User: The chemical problem at this site is its mixture. Helices carrying arginine, lysine and glutamine meet loops rich in proline and aspartate, so a binder must handle both charges as well as flat, greasy patches. The target is a DUF3861 domain-containing protein from Bacteroidota, and the binder is an antibody Fv. I number each chain sequentially as shown, and the prefixes H: and L: mark the binder's heavy and light chains.

Target sequence: MSKRAYTYRLHLEQVHSPQPDSSQPEPLKLEFENHDDLFRIISLMQQRDPFVEPGQATEFAIGLKLFGEVLLKNRQHPLFEEFGPAFGAFMKRLKSPDPA

Starting design: VH: EVQLVESGGGLVQPGGSLRLSCAASGFTFSDYKMNWVRQAPGKGLEWVGFIRNKALGDTTEYSTSVKGRFTISRDNSKNTLYLQMNSLRAEDTAVYYCARLNRFGYSGFWGQGTLVTVSS VL: DIQMTQSPSSLSASVGDRVTITCRASSSIVLVHWYQQKPGKAPKLLIYDNSNLQSGVPSRFSGSGSGTDYTLTISSLQPEDFATYYCQQNKNGVFTFGQGTKLEIK

This is the structural model for those sequences.
């Protein structure tokens, strides 16, 4: 059996548009895999209090894990050639309990 | 070395006001969240509130027991944390500690505390 | 707010004993921190993020847990370990301490 992964379903619905006459797009439904328990990561990020605005820790956790999984599965992609080391440094800083 | 020294405790009547100070040294004060924790005589630790670091706008959070009566502030140029206590009640009688919070919400450095007694 | 309930509230034990103190959260969390406090002194951080020993803390202290149930264990009590112990959580910018466990010499 290959390595374990969690499977998620994302449902994204636009609830407001700044364009007064635009029609609403159909909701997006996306199934994806991630090696992490995203709900545990969300709770962990909420405990770390990284941002002031309500909900930003959750937004950040979801975004980070989706982006990170794509990056990890495509490490050789030219788009990530210069970014990989910077992302590694970012992750190290994010996991540090002390400033600078 | 990191040092935190509370001051301003004393005897005050119910309904009165008192301002506590916490002088910080040995670290870059403006980079750290700072916590107020109190302990009533013979009782356990009770969180009062915290103030975020400068990069997060010095924003504050309070326990429900003190919200609306207490105000946490900081003067980053003087490396000083403050607790303004208004409308004091007998149940506010406690030793008040300041503590340095790291980014993950625990405190490795505490002051020795200052006693506030609210009694008629 | 998440409440933290410690058990037992007090405990008598002898030097050399193994002691376990538990902390239960009212809803699921991820990380708990542990403090030791001796009479007349400020609290001292022992363990952060469930199981990491703070610098200078002896290896006889250990911690574990997940979800709602967290434990602090002292494998062989020493005379200096008689104190009050507190757990703490901080989810969503709200801090809660357990009510404390007083560990006394038998």
């Amino acid at each position: 059996m290959s390595k374990r992964a969690y499977t998620y379903r994302l449902h994204l619905e636009q609830v407001h548009s700044p364009q007064p006459d635009s029609s609403q797009p159909e909701p997006l439904k996306l199934e994806f895999e991630n090696h992490d328990d995203l709900f545990r990561i969300i709770s962990l990020m909420q405990q770390r209090d990284p941002f002031v605005e309500p909900g930003q820790a959750t937004e950040f956790a979801i975004g980070l894990k989706l982006f990170g999984e794509v990056l990890l599965k495509n490490r050789q992609h030219p788009l990530f050639e210069e970014f990989g080391p910077a992302f590694g440094a970012f992750m190290k800083r994010l996991k540090s309990p002390d400033p600078a | 070395e990191v040092q935190l020294v509370e001051s301003g405790g004393g005897l005050v009547q119910p309904g009165g006001s008192l301002r506590l100070s916490c002088a910080a040294s040995g670290f870059t004060f403006s980079d750290y969240k700072m916590n107020w924790v109190r302990q009533a005589p013979g009782k356990g630790l009770e969180w009062v509130g915290f103030i975020r670091n400068k990069a997060l706008g010095d924003t504050t959070e309070y326990s429900t027991s003190v919200k609306g009566r207490f105000t946490i502030s900081r003067d980053n140029s003087k490396n000083t944390l403050y607790l303004q206590m208004n409308s004091l009640r007998a149940e506010d009688t406690a030793v008040y500690y300041c503590a340095r919070l790291n980014r993950f919400g625990y405190s490795g450095f505490w002051g020795q505390g200052t006693l506030v007694t609210v009694s008629s | 707010d998440i409440q933290m309930t410690q058990s037992p509230s007090s405990l008598s034990a002898s030097v050399g004993d193994r002691v376990t103190i538990t902390c239960r959260a009212s809803s699921s969390i991820v990380l708990v921190h542990w403090y030791q406090q001796k009479p007349g002194k400020a609290p001292k951080l022992l363990i952060y993020d469930n199981s990491n020993l703070q610098s200078g803390v002896p290896s006889r202290f250990s911690g574990s847990g997940s979800g709602t149930d967290y434990t602090l264990t002292i494998s062989s009590l020493q005379p200096e370990d008689f104190a009050t112990y507190y757990c703490q959580q901080n989810k969503n910018g709200v801090f809660t301490f357990g009510q404390g466990t007083k560990l006394e010499i038998k």

How should I read the verdicts?

Expert: As computed opinion. Both the structures and the outcomes come from a model's prediction of the interface, and nothing here is measured at the bench. The starting design is the first current lead.

User: Start in CDR-L1, with L:Val30Ser. Is complex formation with the target favoured or disfavoured?

Expert: Neither; predicted formation is essentially unaffected, and the current lead stays. L:Val30 rests on target Arg40, Ser43 and Leu44, while its backbone hydrogen-bonds to Gln47. Serine keeps that backbone bond and touches Ser43 and Leu44. Its side chain also hydrogen-bonds to Ser43 and to the backbone of Arg40 and Leu44. Probably the new polar contacts offset the lost greasy surface.

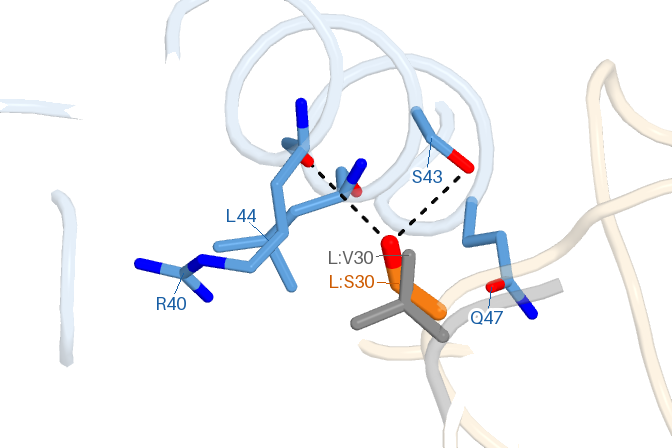
Close-up of L:Val30Ser, with the old side chain in gray, the new one in orange and target residues Arg40, Ser43, Leu44 and Gln47 in blue. Throughout, dashed lines are the polar contacts of just the one model drawn; the description keeps to bonds found in a majority of the models.

User: In CDR-H3, does H:Phe104Val sacrifice binding strength?

Expert: No, predicted strength is about the same, and the lead is kept. H:Phe104 lies across target Arg48, Lys95, Ser96 and Pro97, whereas the smaller valine reaches only Pro97. A few contacts elsewhere go too, including the bond from H:Arg103 to the backbone of Ser96. The contacts don't explain why so much loss costs so little.

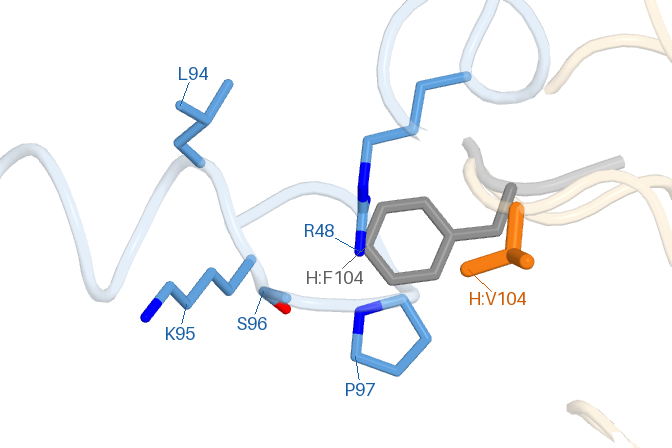
Close-up of H:Phe104Val beside target residues Arg48, Leu94, Lys95, Ser96 and Pro97.

User: What consequence does L:Lys91Tyr, in CDR-L3, have for binding?

Expert: Practically none; predicted binding is unchanged and the lead stands. L:Lys91 lies against target Ser43, Gln46 and Gln47. Tyrosine covers the same three and adds a hydrogen bond to Gln46, while the backbone of neighbouring L:Asn90 gains one to Gln47. These additions look useful, yet the contacts don't show why they bring no advantage.

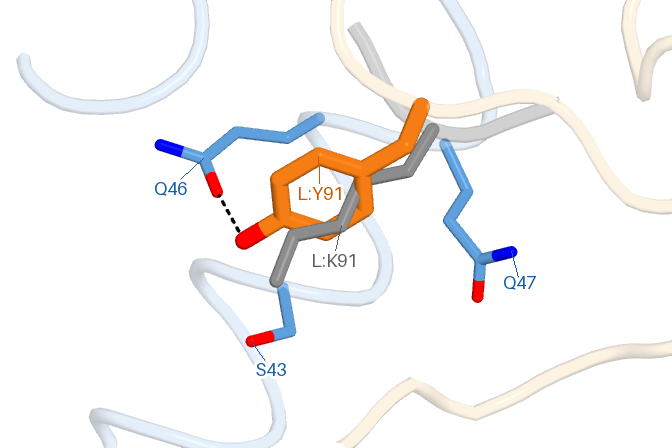
Close-up of L:Lys91Tyr beside target residues Ser43, Gln46 and Gln47.

User: Back to CDR-H3, where H:Asn102 touches target Pro97. Is formation favoured or disfavoured by H:Asn102Asp?

Expert: Strongly disfavoured, by prediction, so the mutant is dropped. The two side chains are nearly the same size, but aspartate brings a negative charge. The model no longer places this residue with confidence, so there are no new contacts to compare. A plausible reason is that a charge sits poorly against a proline, with target Asp98 next door.

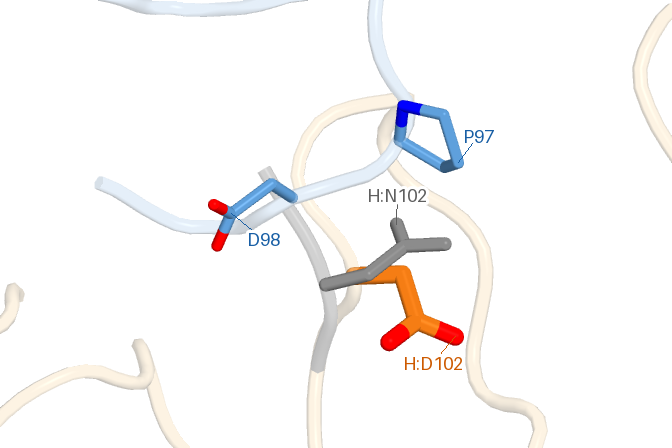
Close-up of H:Asn102Asp beside target residues Pro97 and Asp98.

User: H:Arg52, in CDR-H2, forms a salt bridge with target Asp49. Does H:Arg52Tyr sacrifice binding strength?

Expert: No, strength is predicted to hold at about the same level, though the lead doesn't change. The salt bridge disappears, and so do both bonds from H:Lys33 to Asp49. In their place, tyrosine packs against target Val52 and hydrogen-bonds to the backbone of Phe51, and L:Leu31 reaches Arg48. Aromatic packing may be making up for the lost charge pairing.

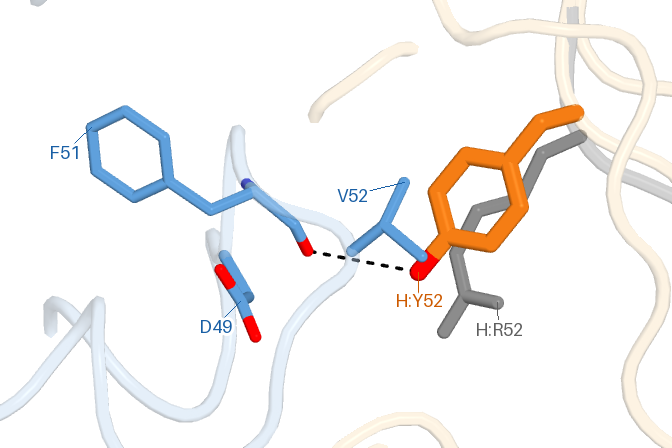
Close-up of H:Arg52Tyr beside target residues Asp49, Phe51 and Val52.

User: What does H:Asp31Val, in CDR-H1, do to binding?

Expert: Nothing appreciable; predicted binding is level with the current lead, which remains. Aspartate and valine both rest on target Pro99. Nearby, H:Tyr32 picks up a hydrogen bond to Asp98 and touches Ala100, and H:Arg103 reaches Pro99. Since the residue's own contact is the same, its charge probably matters little here.

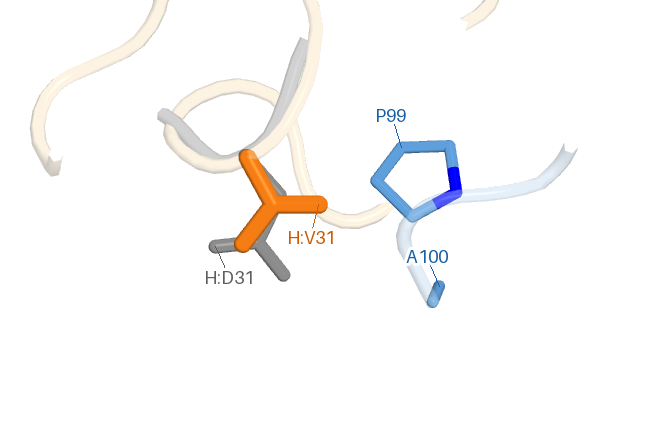
Close-up of H:Asp31Val beside target residues Pro99 and Ala100.

User: And at the same position, is formation favoured or disfavoured by H:Asp31Ser?

Expert: Neither; the prediction is again about even, and the lead is retained. Serine, small and uncharged, still touches Pro99, and no other contact shifts. That fits the idea that this position tolerates variety because it does only light work.

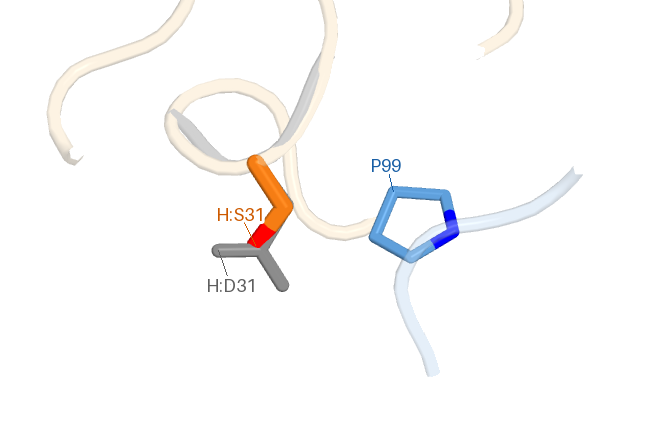
Close-up of H:Asp31Ser beside target residue Pro99.

User: Next door, H:Tyr32 also rests on Pro99. Does H:Tyr32Trp sacrifice binding strength?

Expert: No, predicted strength is preserved, without a gain that would displace the lead. The larger tryptophan keeps Pro99 and extends to target Asp98. Both residues are aromatic, which suits a proline surface, so the extra reach perhaps adds little to a contact already made.

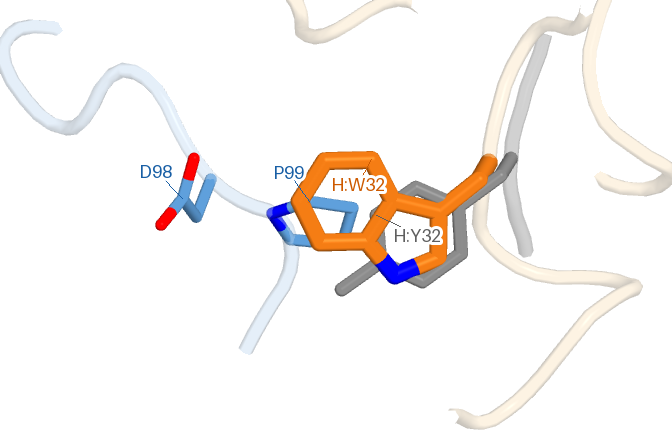
Close-up of H:Tyr32Trp beside target residues Asp98 and Pro99.

User: H:Arg103, in CDR-H3, has more to do. Its side chain hydrogen-bonds to the backbone of target Arg93 and Ser96, its own backbone pairs with that of Pro97, and it packs on Pro97 and Asp98. What consequence does H:Arg103Gly have?

Expert: Binding is predicted to become weaker, and the current lead stays. Glycine has no side chain to make those bonds or cover that surface, and the model can't settle on a position for it. The likely reason is simply the loss of arginine's long, polar reach.

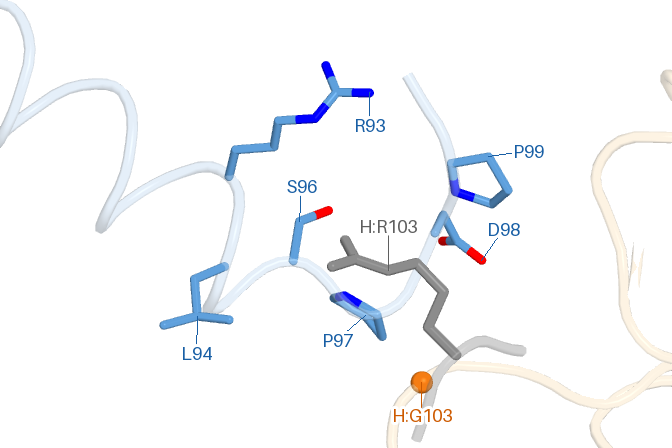
H:Arg103Gly, laid onto the earlier design's pose, beside target residues Arg93, Leu94, Ser96, Pro97, Asp98 and Pro99.

User: What if a polar side chain stays there but its charge is reversed? Is formation favoured or disfavoured by H:Arg103Glu?

Expert: Disfavoured, and by a large margin in the prediction, so this mutant goes no further. Here too the residue has no reliable placement, and none of arginine's contacts can be counted on. Glutamate puts a negative charge where arginine lies against target Asp98, and repulsion there is a reasonable inference.

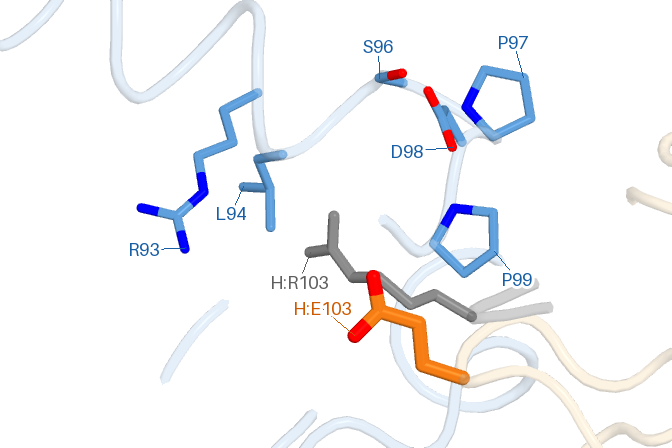
Close-up of H:Arg103Glu beside target residues Arg93, Leu94, Ser96, Pro97, Asp98 and Pro99.

User: In CDR-L3, L:Gly93 only grazes target Gln46 and Asp49. Does L:Gly93Asp sacrifice binding strength?

Expert: No, strength is predicted to be about the same, and the lead is unchanged. Still, the new aspartate sits near target Asp49, a like charge. The bonds that H:Lys33 and H:Arg52 make to Asp49 vanish, while H:Arg52 moves onto Val52 and L:Leu31 onto Arg48. Those new contacts may compensate, but that remains a guess.

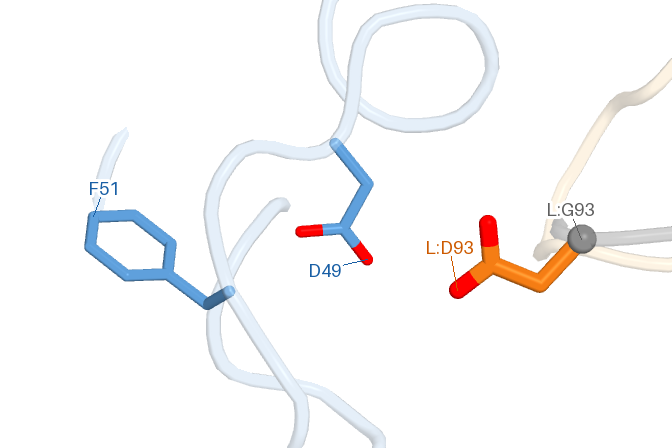
Close-up of L:Gly93Asp beside target residues Asp49 and Phe51.

User: Returning to H:Arg103, what does an aromatic do? What consequence does H:Arg103Tyr have for binding?

Expert: Predicted binding becomes weaker, so the lead holds. Tyrosine keeps the backbone pairing with Pro97 and the packing on Pro97 and Asp98, and even adds Pro99. It loses the side-chain bonds to the backbone of Arg93 and Ser96, and contacts to Val52 and Gln46 fall away elsewhere. Packing alone apparently doesn't replace arginine's polar reach.

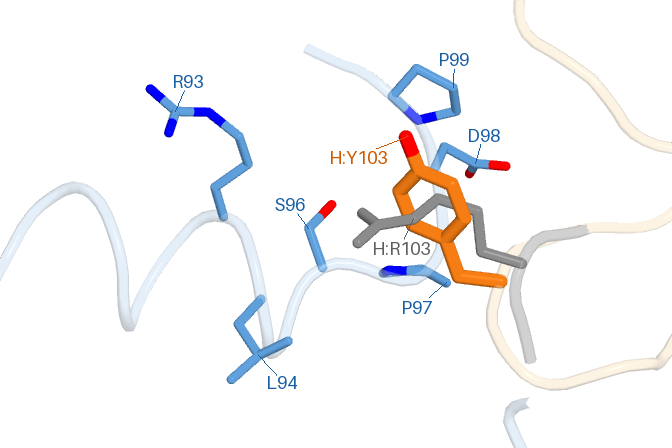
Close-up of H:Arg103Tyr beside target residues Arg93, Leu94, Ser96, Pro97, Asp98 and Pro99.

User: Target Arg48 and Lys95 lie under H:Phe104, so an acid might pair with them. Is formation favoured or disfavoured by H:Phe104Asp?

Expert: Disfavoured, according to the prediction, and the lead is kept. The aspartate does form a salt bridge with Arg48. But the broad packing on Arg48, Lys95, Ser96 and Pro97 is gone, along with H:Asn102's contact with Pro97 and the backbone pairing of H:Arg103. One salt bridge probably can't repay all that.

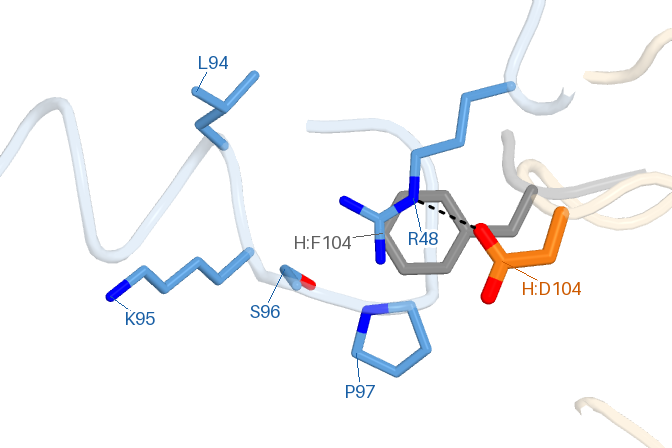
Close-up of H:Phe104Asp beside target residues Arg48, Leu94, Lys95, Ser96 and Pro97.

User: At L:Lys91 again, does L:Lys91Phe sacrifice binding strength?

Expert: No, predicted strength improves, and this mutant becomes the current lead. Phenylalanine covers the same Ser43, Gln46 and Gln47 as lysine did. Around it, L:Ile29 now packs on Gln47, and the backbone of L:Asn90 hydrogen-bonds to Gln47. A flat, uncharged ring may suit this surface better than a flexible charged chain, though tyrosine's level result shows that aromaticity alone isn't the whole answer.

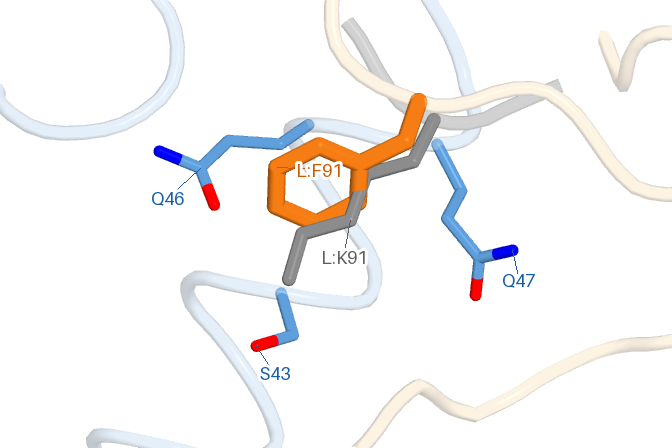
Close-up of L:Lys91Phe beside target residues Ser43, Gln46 and Gln47.

User: Building on that lead, what consequence does L:Leu31Tyr, in CDR-L1, have for binding?

Expert: Binding is predicted to become stronger, and the change is carried forward. L:Leu31 packs on target Leu44, and its backbone hydrogen-bonds to Gln47. Tyrosine keeps both and extends onto Arg48. The larger aromatic surface is the likely benefit, since rings often sit well against arginine.

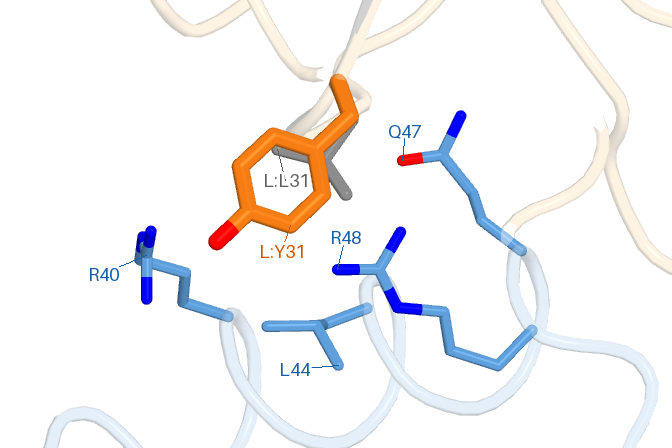
Close-up of L:Leu31Tyr beside target residues Arg40, Leu44, Gln47 and Arg48.

User: With both light-chain changes in place, is formation favoured or disfavoured by H:Gly105Gln, in CDR-H3?

Expert: Favoured, the model predicts, and this mutant takes over as the current lead. H:Gly105 has no steady contact with the target, whereas glutamine packs on Arg48 and Asp49. H:Phe50 also comes to rest on Asp49, at the price of the side-chain bond from L:Asn90 to the backbone of Gln47. Filling an idle position with a polar side chain plausibly suits this charged pair.

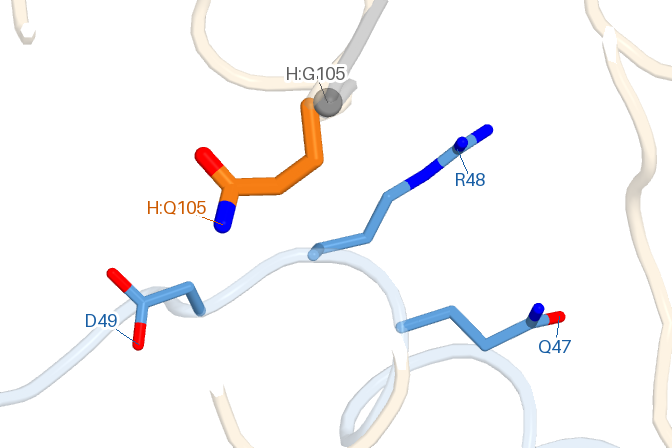
Close-up of H:Gly105Gln beside target residues Gln47, Arg48 and Asp49.

User: So where does the design end up?

Expert: The overall best carries L:Lys91Phe/L:Leu31Tyr/H:Gly105Gln. It is predicted to be far better than the start, with moderate confidence in its interface.

Final design: VH: EVQLVESGGGLVQPGGSLRLSCAASGFTFSDYKMNWVRQAPGKGLEWVGFIRNKALGDTTEYSTSVKGRFTISRDNSKNTLYLQMNSLRAEDTAVYYCARLNRFQYSGFWGQGTLVTVSS VL: DIQMTQSPSSLSASVGDRVTITCRASSSIVYVHWYQQKPGKAPKLLIYDNSNLQSGVPSRFSGSGSGTDYTLTISSLQPEDFATYYCQQNFNGVFTFGQGTKLEIK

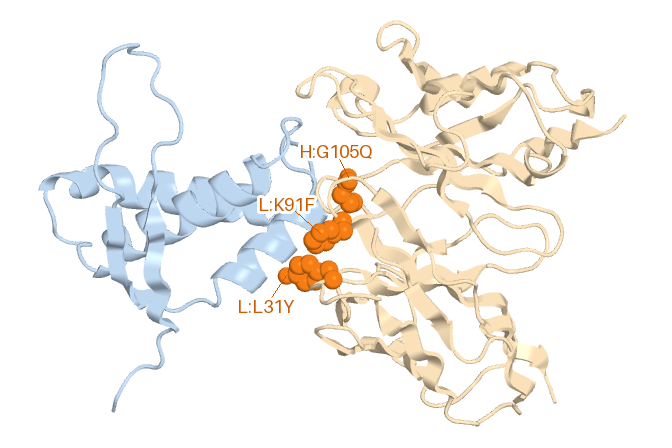
The whole final complex, with the target in pale blue, the binder in pale orange and the side chains that differ from the start as orange spheres.

User: What does this target want from a binder, then?

Expert: The predictions favor arginine at H:103, where glycine, tyrosine and glutamate all do worse. They favor keeping H:Asn102 over aspartate. H:104 accepts phenylalanine or valine but not aspartate, so avoid acids along this stretch of CDR-H3, even with basic target residues nearby.

On the light chain, they favor phenylalanine at L:91, over the target's Ser43, Gln46 and Gln47, and tyrosine at L:31, over Leu44 and Arg48. Glutamine at H:105 helps by covering Arg48 and Asp49. Only one replacement is tried at each of L:31 and H:105, so other side chains might serve as well.

H:31, H:32 and L:30 look permissive. The salt bridges to target Asp49 are less certain: H:Arg52Tyr and L:Gly93Asp both lose them at no predicted cost, but each gains other contacts, so that doesn't show the bridges are worthless.